The binder, a nanobody, covered a patch of strands and adjoining loops on a beta/gamma crystallin from Actinomycetes, where aliphatic side chains and prolines lay among charged and polar groups. Everything said here about binding, structures and outcomes alike, was computed rather than measured.

Target sequence: MRRPTTVLAALATGAALTLTAATPAAAAQGTLGVSGNEYTDPSQGCYNGLFRPLVVVNHTDTPVIVYDDDNCHSEVVGIVEPGQSQAFEFGNSVLVPR

Starting nanobody sequence: QVQLQESGGGLVQSGGSLRLSCAASRNILSLNEVGWYRQAPGNQRELVASITRGGILSYVDSVKGRFTISRDIAENTVYLQMNSLNPEDTAVYYCKGWEVVDESLYQYWGKGTQVTVSS

Here is the predicted structure of the unmutated complex.
């Protein structure tokens, strides 16, 4: 009857720990530049560029993928490895992968 | 899973040529890009040349005009023709393929093949 397991335990531990494990976010650590915009510790997701050539500066610890259309749609045009920078004549968006 | 196997490395004199091959266990057009990387002792692994699924080629400046990446889709093989080799090209050359599935990146590396260019 008394559920000693009670609510307390479930609250204190599960909520905070498990939910924060759910993706905060930092899919990459470091800075990612996309068309002059800079993102610190960018979350997994797609980053649209403002103009071409798309300049990607990858000072993060993960590779990022460059697409030829917005919202990481259509064709992949390349990858920028950690510590590298590259300009893409036909790049439009950058994926920070999961 | 994809296995990549390099071949064609060896010892060659300065000014010589080698052709590296990277055989894939799966259709290479299923990968977003296949490329060659190299690592000399004491250095970080660096991109040398790559070809995307759509046929876009990339080269590091130090090999432009000397190296040519190509592929044979029917044979599931990517090639690196290396001409006018010099001692600075000495390194282990690795084939790398990668693909994005559901926004996850999967990377596949070969075991590498040694290229040694003597003076």
């Amino acid at each position: 009857m008394r559920r000693p397991t009670t609510v307390l335990a479930a609250l204190a531990t599960g909520a905070a720990l498990t939910l924060t494990a759910a993706t905060p976010a930092a899919a990459a650590q470091g800075t990612l530049g996309v068309s002059g915009n800079e993102y610190t510790d960018p979350s997994q997701g797609c980053y649209n560029g403002l103009f071409r050539p798309l300049v990607v500066v990858n000072h993060t610890d993960t590779p990022v993928i460059v697409y030829d259309d917005d919202n990481c749609h259509s064709e992949v045009v390349g990858i920028v490895e950690p510590g590298q920078s590259q300009a893409f004549e036909f790049g439009n968006s950058v994926l920070v992968p999961r | 899973q994809v296995q990549l196997q390099e071949s064609g490395g060896g010892l060659v004199q300065s000014g010589g040529s080698l052709r590296l091959s990277c055989a894939a266990s799966r259709n290479i057009l299923s990968l977003n890009e296949v490329g060659w990387y190299r690592q000399a002792p004491g250095n970080q692994r660096e991109l040398v040349a790559s070809i995307t699924r759509g046929g876009i080629l990339s080269y590091v400046d130090s090999v432009k005009g000397r190296f040519t990446i190509s592929r044979d889709i029917a044979e599931n093989t990517v090639y690196l023709q290396m001409n006018s080799l010099n001692p600075e090209d000495t390194a282990v050359y690795y084939c790398k393929g990668w693909e994005v599935v559901d926004e996850s990146l999967y990377q596949y590396w070969g075991k590498g093949t040694q290229v040694t260019v003597s003076s």

Residues were numbered sequentially along each chain, without an antibody numbering scheme. At the start, the binder's CDR3 supplied most of the interface. Its W98, V100 and L105 lay against a hydrophobic stretch of the target around I65 and I79, while its D102 and E103 engaged target R98. The binder's K96 and framework Y37 met target E81, and its I56, in CDR2, rested on target V77. Each variant was made from the best design so far, called the baseline, and compared with it.

The E103→K variant, in CDR3, was predicted to be indistinguishable from the baseline and was not retained. The glutamate had formed a salt bridge with target R98 and a hydrogen bond to target Q44. Lysine gave these up and reached the backbone of target C72, keeping the contact with target L95 and the backbone-to-backbone hydrogen bond with R98. The binder's D102 took over the salt bridge, which may explain why reversing the charge mattered so little.

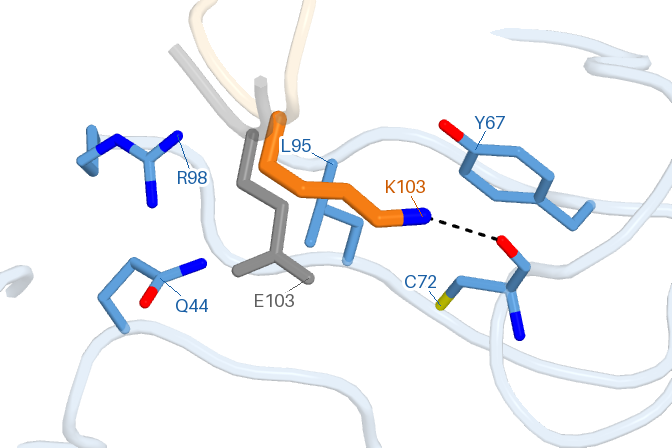
E103→K with target Q44, C72, L95 and R98, showing the old side chain in gray, the new one in orange and target residues in blue. Each close-up shows one of several predicted models, with close polar atoms joined by dashes; the text goes by what most predictions agree on, which may be fewer bonds.

Against the target, I56→Y with S58→K, both in CDR2, made for an essentially unchanged binder in the model. Tyrosine sat against target V77 as isoleucine had. Lysine, replacing a serine with no lasting contact, hydrogen-bonded to target Q86 and the backbone of target I79. Such bonds may barely repay the cost of displacing water, and neither substitution was kept.

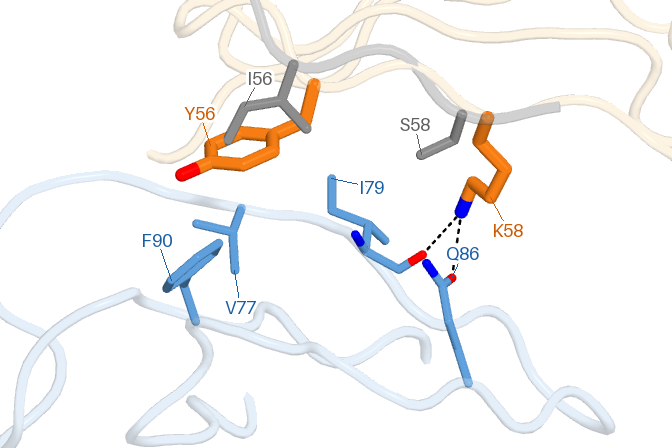
I56→Y and S58→K with target V77, I79, Q86 and F90.

Predicted affinity for the E99→R variant went up, and it became the baseline. Neither side chain at this CDR3 position made sustained contact with the target, so the effect was presumably indirect. The binder's R53 gained a salt bridge with target E75, and its W98 shifted from target I65, V76 and G78 toward P63 and E81. Exchanging a negative charge for a positive one may have suited a site bearing these glutamates.

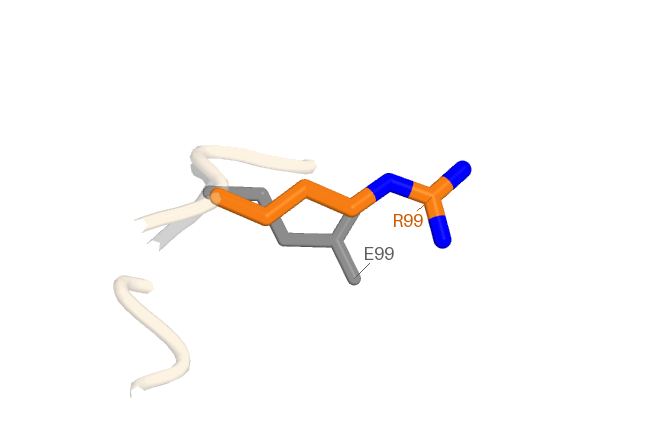
E99→R, with no target residue close enough to be drawn.

Combining I56→T in CDR2 with L105→M in CDR3 gave a variant predicted to be far looser than the baseline. The smaller, more polar threonine only grazed target V77. Methionine kept leucine's contacts with target P63, I65 and P97 and added I79, while the binder's W98 left target E81. These modest changes did not account for so large a loss, which could not be assigned to either substitution.

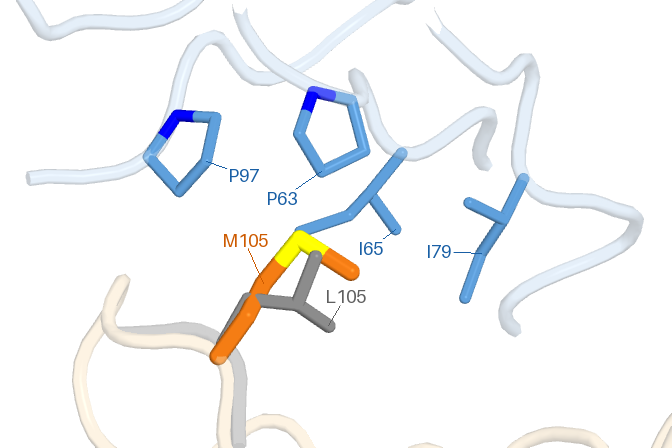
L105→M with target P63, I65, I79 and P97.

The pair S58→Q and L105→Y made for a much worse binder in the model. Glutamine gained a hydrogen bond to target Q86, while tyrosine touched target P63, I79 and P97 but lost I65. The binder's W98 moved back toward target I65 and V76, and its R53 lost the salt bridge with target E75. A rigid ring may have fitted poorly in leucine's place, although the effects of the two substitutions were not separated.

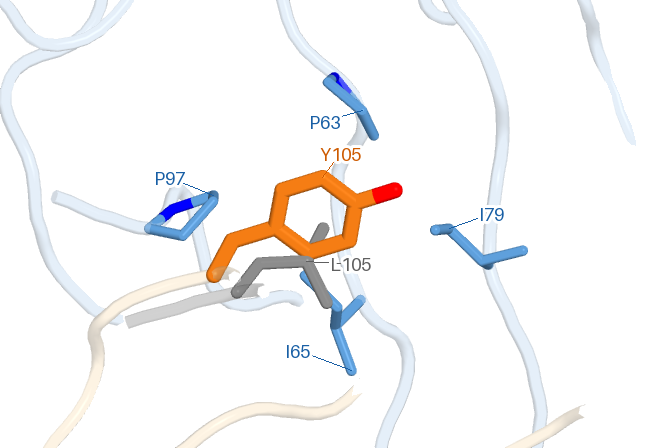
L105→Y with target P63, I65, I79 and P97.

With K96→W and E103→G, both in CDR3, predicted affinity fell steeply. The variant could not be placed reliably on the target, so its contacts were unknown. Tryptophan could not have reproduced lysine's salt bridge with target E81, and glycine had no side chain to offer target Q44 or L95. Either change, or both, could have been responsible.

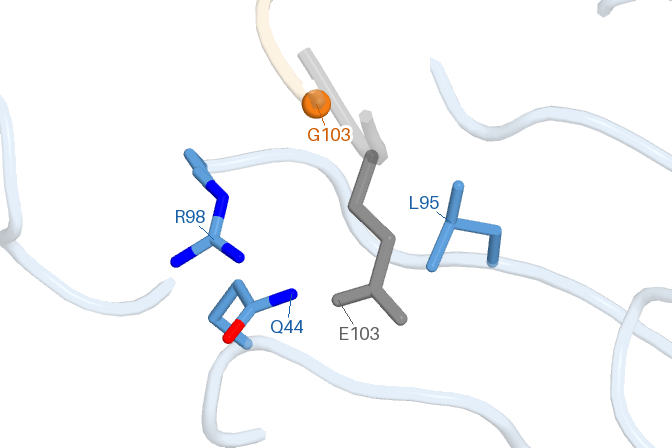
E103→G with target Q44, L95 and R98, the variant laid onto the baseline's pose.

The variant carrying E103→G and S104→A, adjacent in CDR3, was expected to bind far more loosely than the baseline. Glycine preserved the backbone hydrogen bond with target R98 but lost the contacts with target Q44 and L95. Alanine, like serine, only brushed R98, and also skimmed target P97. Changing neighbouring residues together may have altered the loop's preferred shape, but the contacts did not identify the cause.

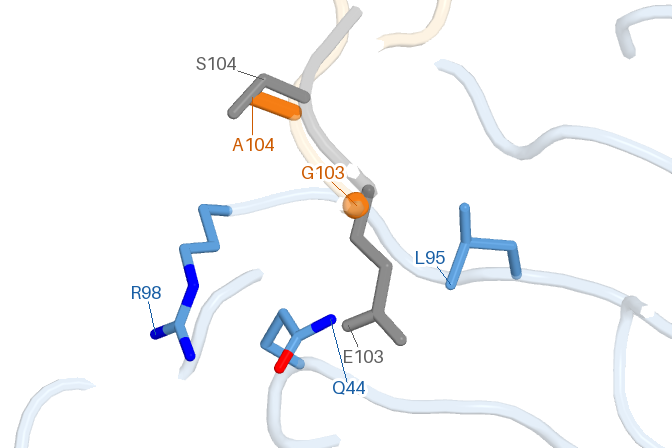
E103→G and S104→A with target Q44, L95 and R98.

In CDR1, E33→Y made for a worse binder by prediction. The glutamate had hydrogen-bonded to the backbone of target I79, whereas tyrosine lay against target G78 and I79 without that bond. Added bulk was apparently a poor exchange for a polar contact with the strand. The baseline still differed from the start only by E99→R.

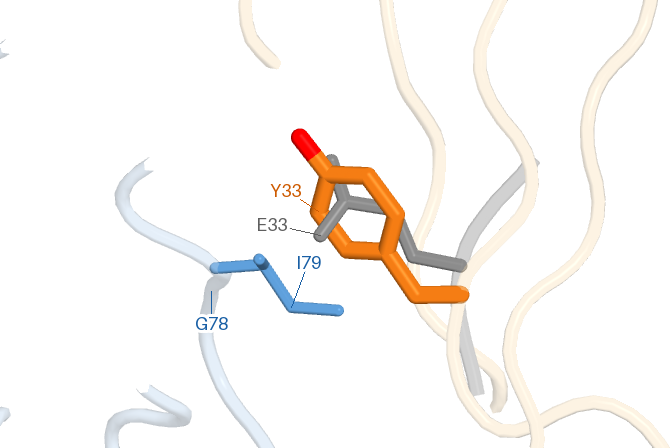
E33→Y with target G78 and I79.

Predicted affinity dropped sharply for T52→I in CDR2 together with V100→T in CDR3, and no dependable binding arrangement emerged. In the baseline, the binder's T52 had rested on target V77 and its V100 on target I65. Threonine resembles valine in shape but would have brought a hydroxyl to a hydrophobic surface, while isoleucine might have crowded V77. The variant did not distinguish these possibilities.

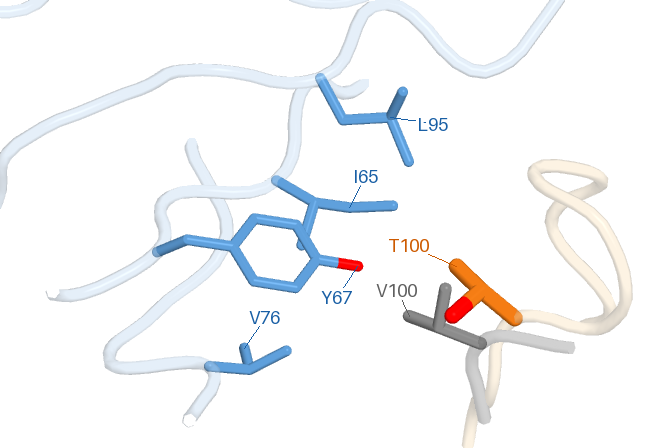
V100→T with target I65, Y67, V76 and L95.

The CDR3 substitution W98→F was predicted to bind more tightly than the baseline and was carried forward alongside E99→R. Phenylalanine retained tryptophan's contacts with target P63 and I79 but no longer touched target E81. A smaller, wholly nonpolar ring may have fitted the hydrophobic patch more easily, leaving more room around the charged glutamate.

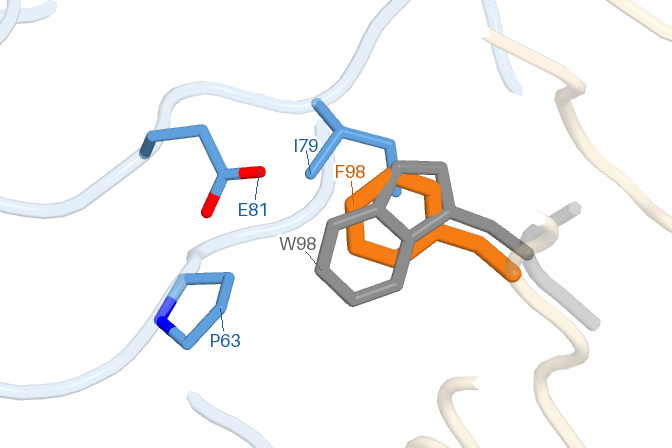
W98→F with target P63, I79 and E81.

Against the target, S58→N made for a binder of about the same computed affinity and was set aside. Asparagine, like serine, made only glancing contact with target Q86. Its amide had apparently found no firm partner at this edge of the interface.

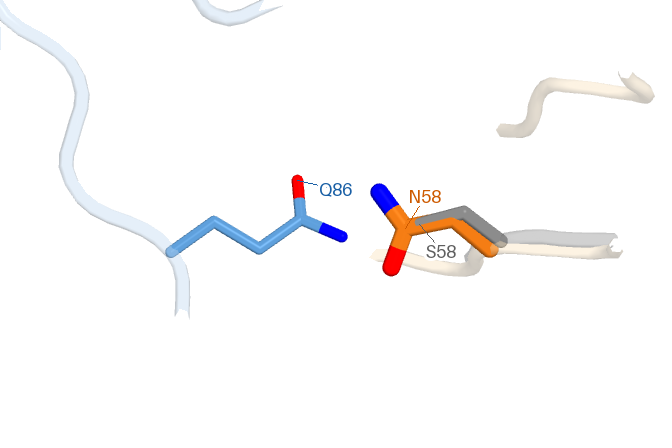
S58→N with target Q86.

Predicted affinity for the V100→S variant went down steeply, and the model found no reliable placement for it. Valine had covered target I65, a role for which serine is both small and polar. This single substitution suggested that the position needed a nonpolar side chain, consistent with the earlier loss in the variant containing V100→T.

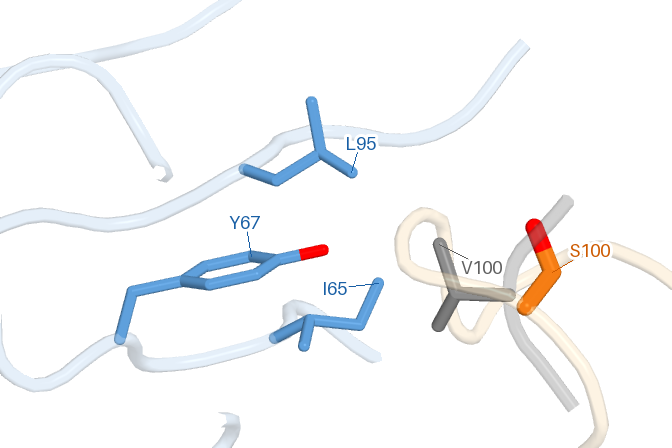
V100→S with target I65, Y67 and L95, the variant laid onto the baseline's pose.

Together, S58→N and E103→G were predicted to bind more tightly, and both entered the baseline. Glycine kept the backbone hydrogen bond with target R98 while giving up target Q44 and L95. Asparagine now hydrogen-bonded to target Q86 and the backbone of target V77. The binder's F98 gained target I65 and V76, its L105 reached target I79, and its E33 lost its hold on I79.

Because S58→N alone had been neutral, glycine appeared to make the difference in this background, perhaps by letting CDR3 settle differently. The earlier losses involving E103→G had come with other partner substitutions and with tryptophan still at binder position 98.

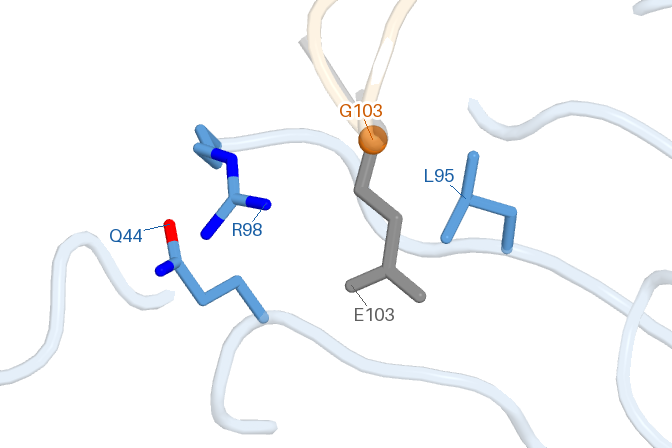
E103→G with target Q44, L95 and R98.

N58→F made for an essentially unchanged binder in the model and was not adopted. Phenylalanine leaned against target Q86, replacing asparagine's hydrogen bonds to that residue and to the backbone of target V77. Those bonds therefore seemed dispensable, or at least replaceable by nonpolar contact.

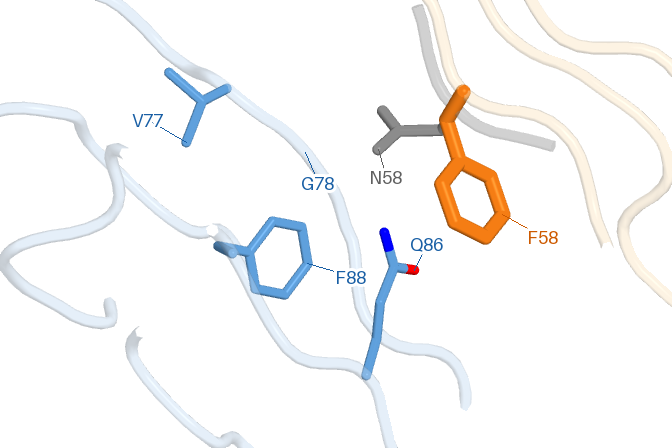
N58→F with target V77, G78, Q86 and F88.

Predicted affinity for the L105→I variant declined. Leucine had spanned target P63, I65, I79 and P97, whereas isoleucine retained only I65 and P97. Since these side chains are isomers, shape was the likely cause: branching nearer the backbone seemed to leave part of the patch uncovered.

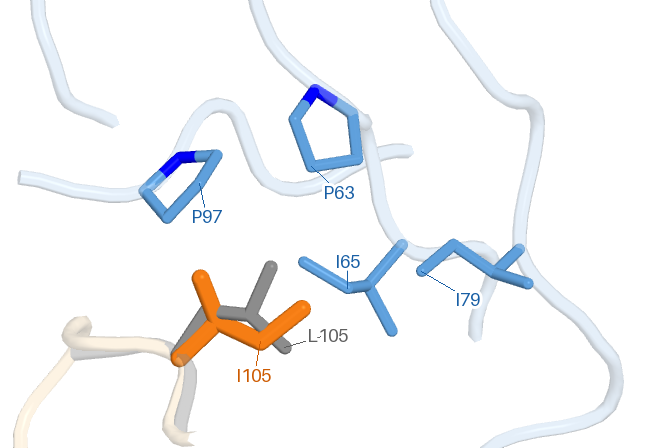
L105→I with target P63, I65, I79 and P97.

The combination of G103→E and L105→D was expected to be far looser than the baseline. The restored glutamate regained target Q44 and L95 and formed a salt bridge with target R98. Aspartate, however, kept only target P97 among leucine's partners. A charge beside this hydrophobic patch was plausibly costly, although the reversal at binder position 103 may also have contributed.

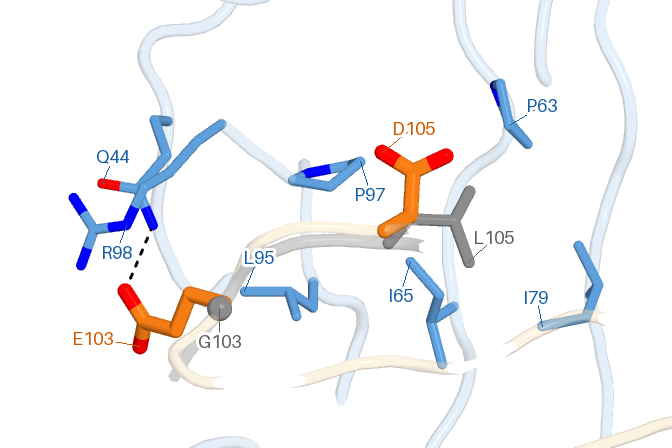
G103→E and L105→D with target Q44, P63, I65, I79, L95, P97 and R98.

G103→T made for a worse binder by prediction. Threonine kept the backbone bond with target R98 and added contact with target L95. Elsewhere the interface largely reverted: the binder's F98 left target I65 and V76 for P63, its N58 lost the backbone of target V77, and its E33 returned to target I79. A side chain here apparently disfavoured the arrangement that glycine had allowed.

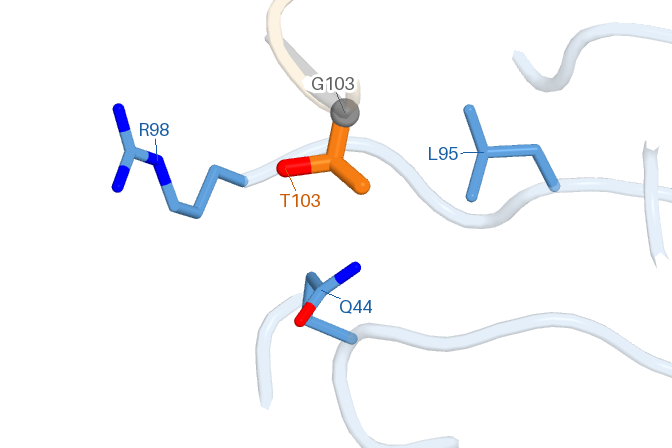
G103→T with target Q44, L95 and R98.

With E33→H and S104→A, predicted affinity went down. Histidine lay against target G78 and I79, which glutamate had only skimmed in this baseline, and alanine made fuller contact with target R98. Meanwhile the binder's F98 lost target V76 and its L105 lost target I79. A ring at binder position 33 may have hindered CDR3 packing, but each position had been changed in an earlier unfavourable variant, and neither could be singled out.

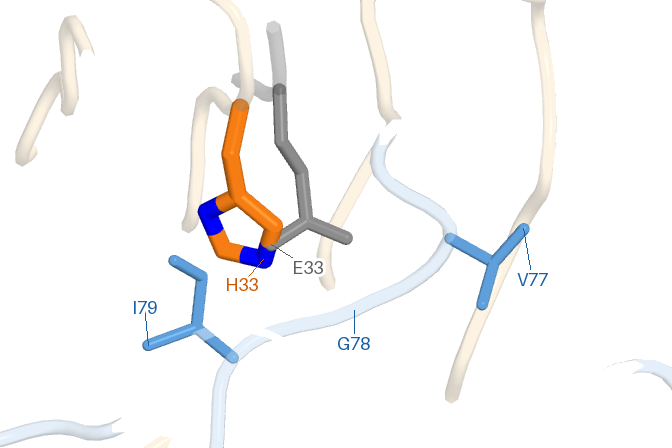
E33→H with target V77, G78 and I79.

The G103→L variant was predicted to be looser than the baseline. Leucine reached target L95 and preserved the backbone bond with target R98, but the binder's N58 lost the backbone of target V77 and its L105 lost target I79. As with threonine, touching L95 did not seem to compensate for the disturbance elsewhere.

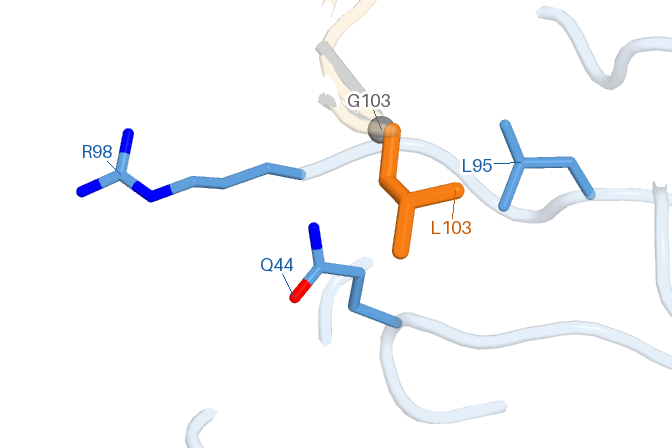
G103→L with target Q44, L95 and R98.

The best design overall carried S58→N, W98→F, E99→R and E103→G. It was predicted to bind far better than the starting nanobody, with a confidently modelled interface.

Final nanobody sequence: QVQLQESGGGLVQSGGSLRLSCAASRNILSLNEVGWYRQAPGNQRELVASITRGGILNYVDSVKGRFTISRDIAENTVYLQMNSLNPEDTAVYYCKGFRVVDGSLYQYWGKGTQVTVSS

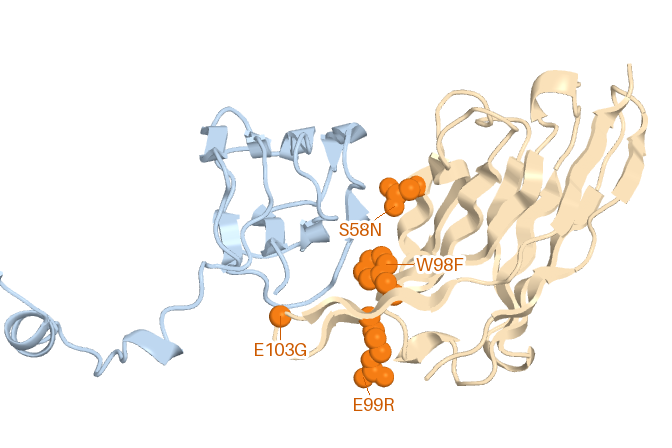
The final complex, with the target in pale blue, the binder in pale orange and side chains differing from the start as orange spheres.

The predictions favoured a binder that covered the target's hydrophobic patch with closely fitting nonpolar side chains from CDR3. These were phenylalanine at binder position 98 against target I65, V76 and I79, valine at 100 against I65, and leucine at 105 across P63, I65, I79 and P97. Around this core, the binder's K96 and Y37 held target E81, and its N32 and T52 met target V76 and V77, though none of these was tested alone. Target R98 was held through backbone hydrogen bonds, with glycine preferred at binder position 103 in the final background. Arginine was favoured over glutamate at binder position 99 despite making no lasting contact, while position 58 accepted serine, asparagine or phenylalanine.

The predictions argued against small polar residues at binder position 100, replacing leucine at 105, aromatic rings at 33, and adding a side chain back at 103. They also counselled caution with alanine at binder position 104, which appeared only in unfavourable pairs. Extra contacts at the rim did not by themselves raise predicted affinity, and the fit of CDR3 over the hydrophobic patch appeared to matter more.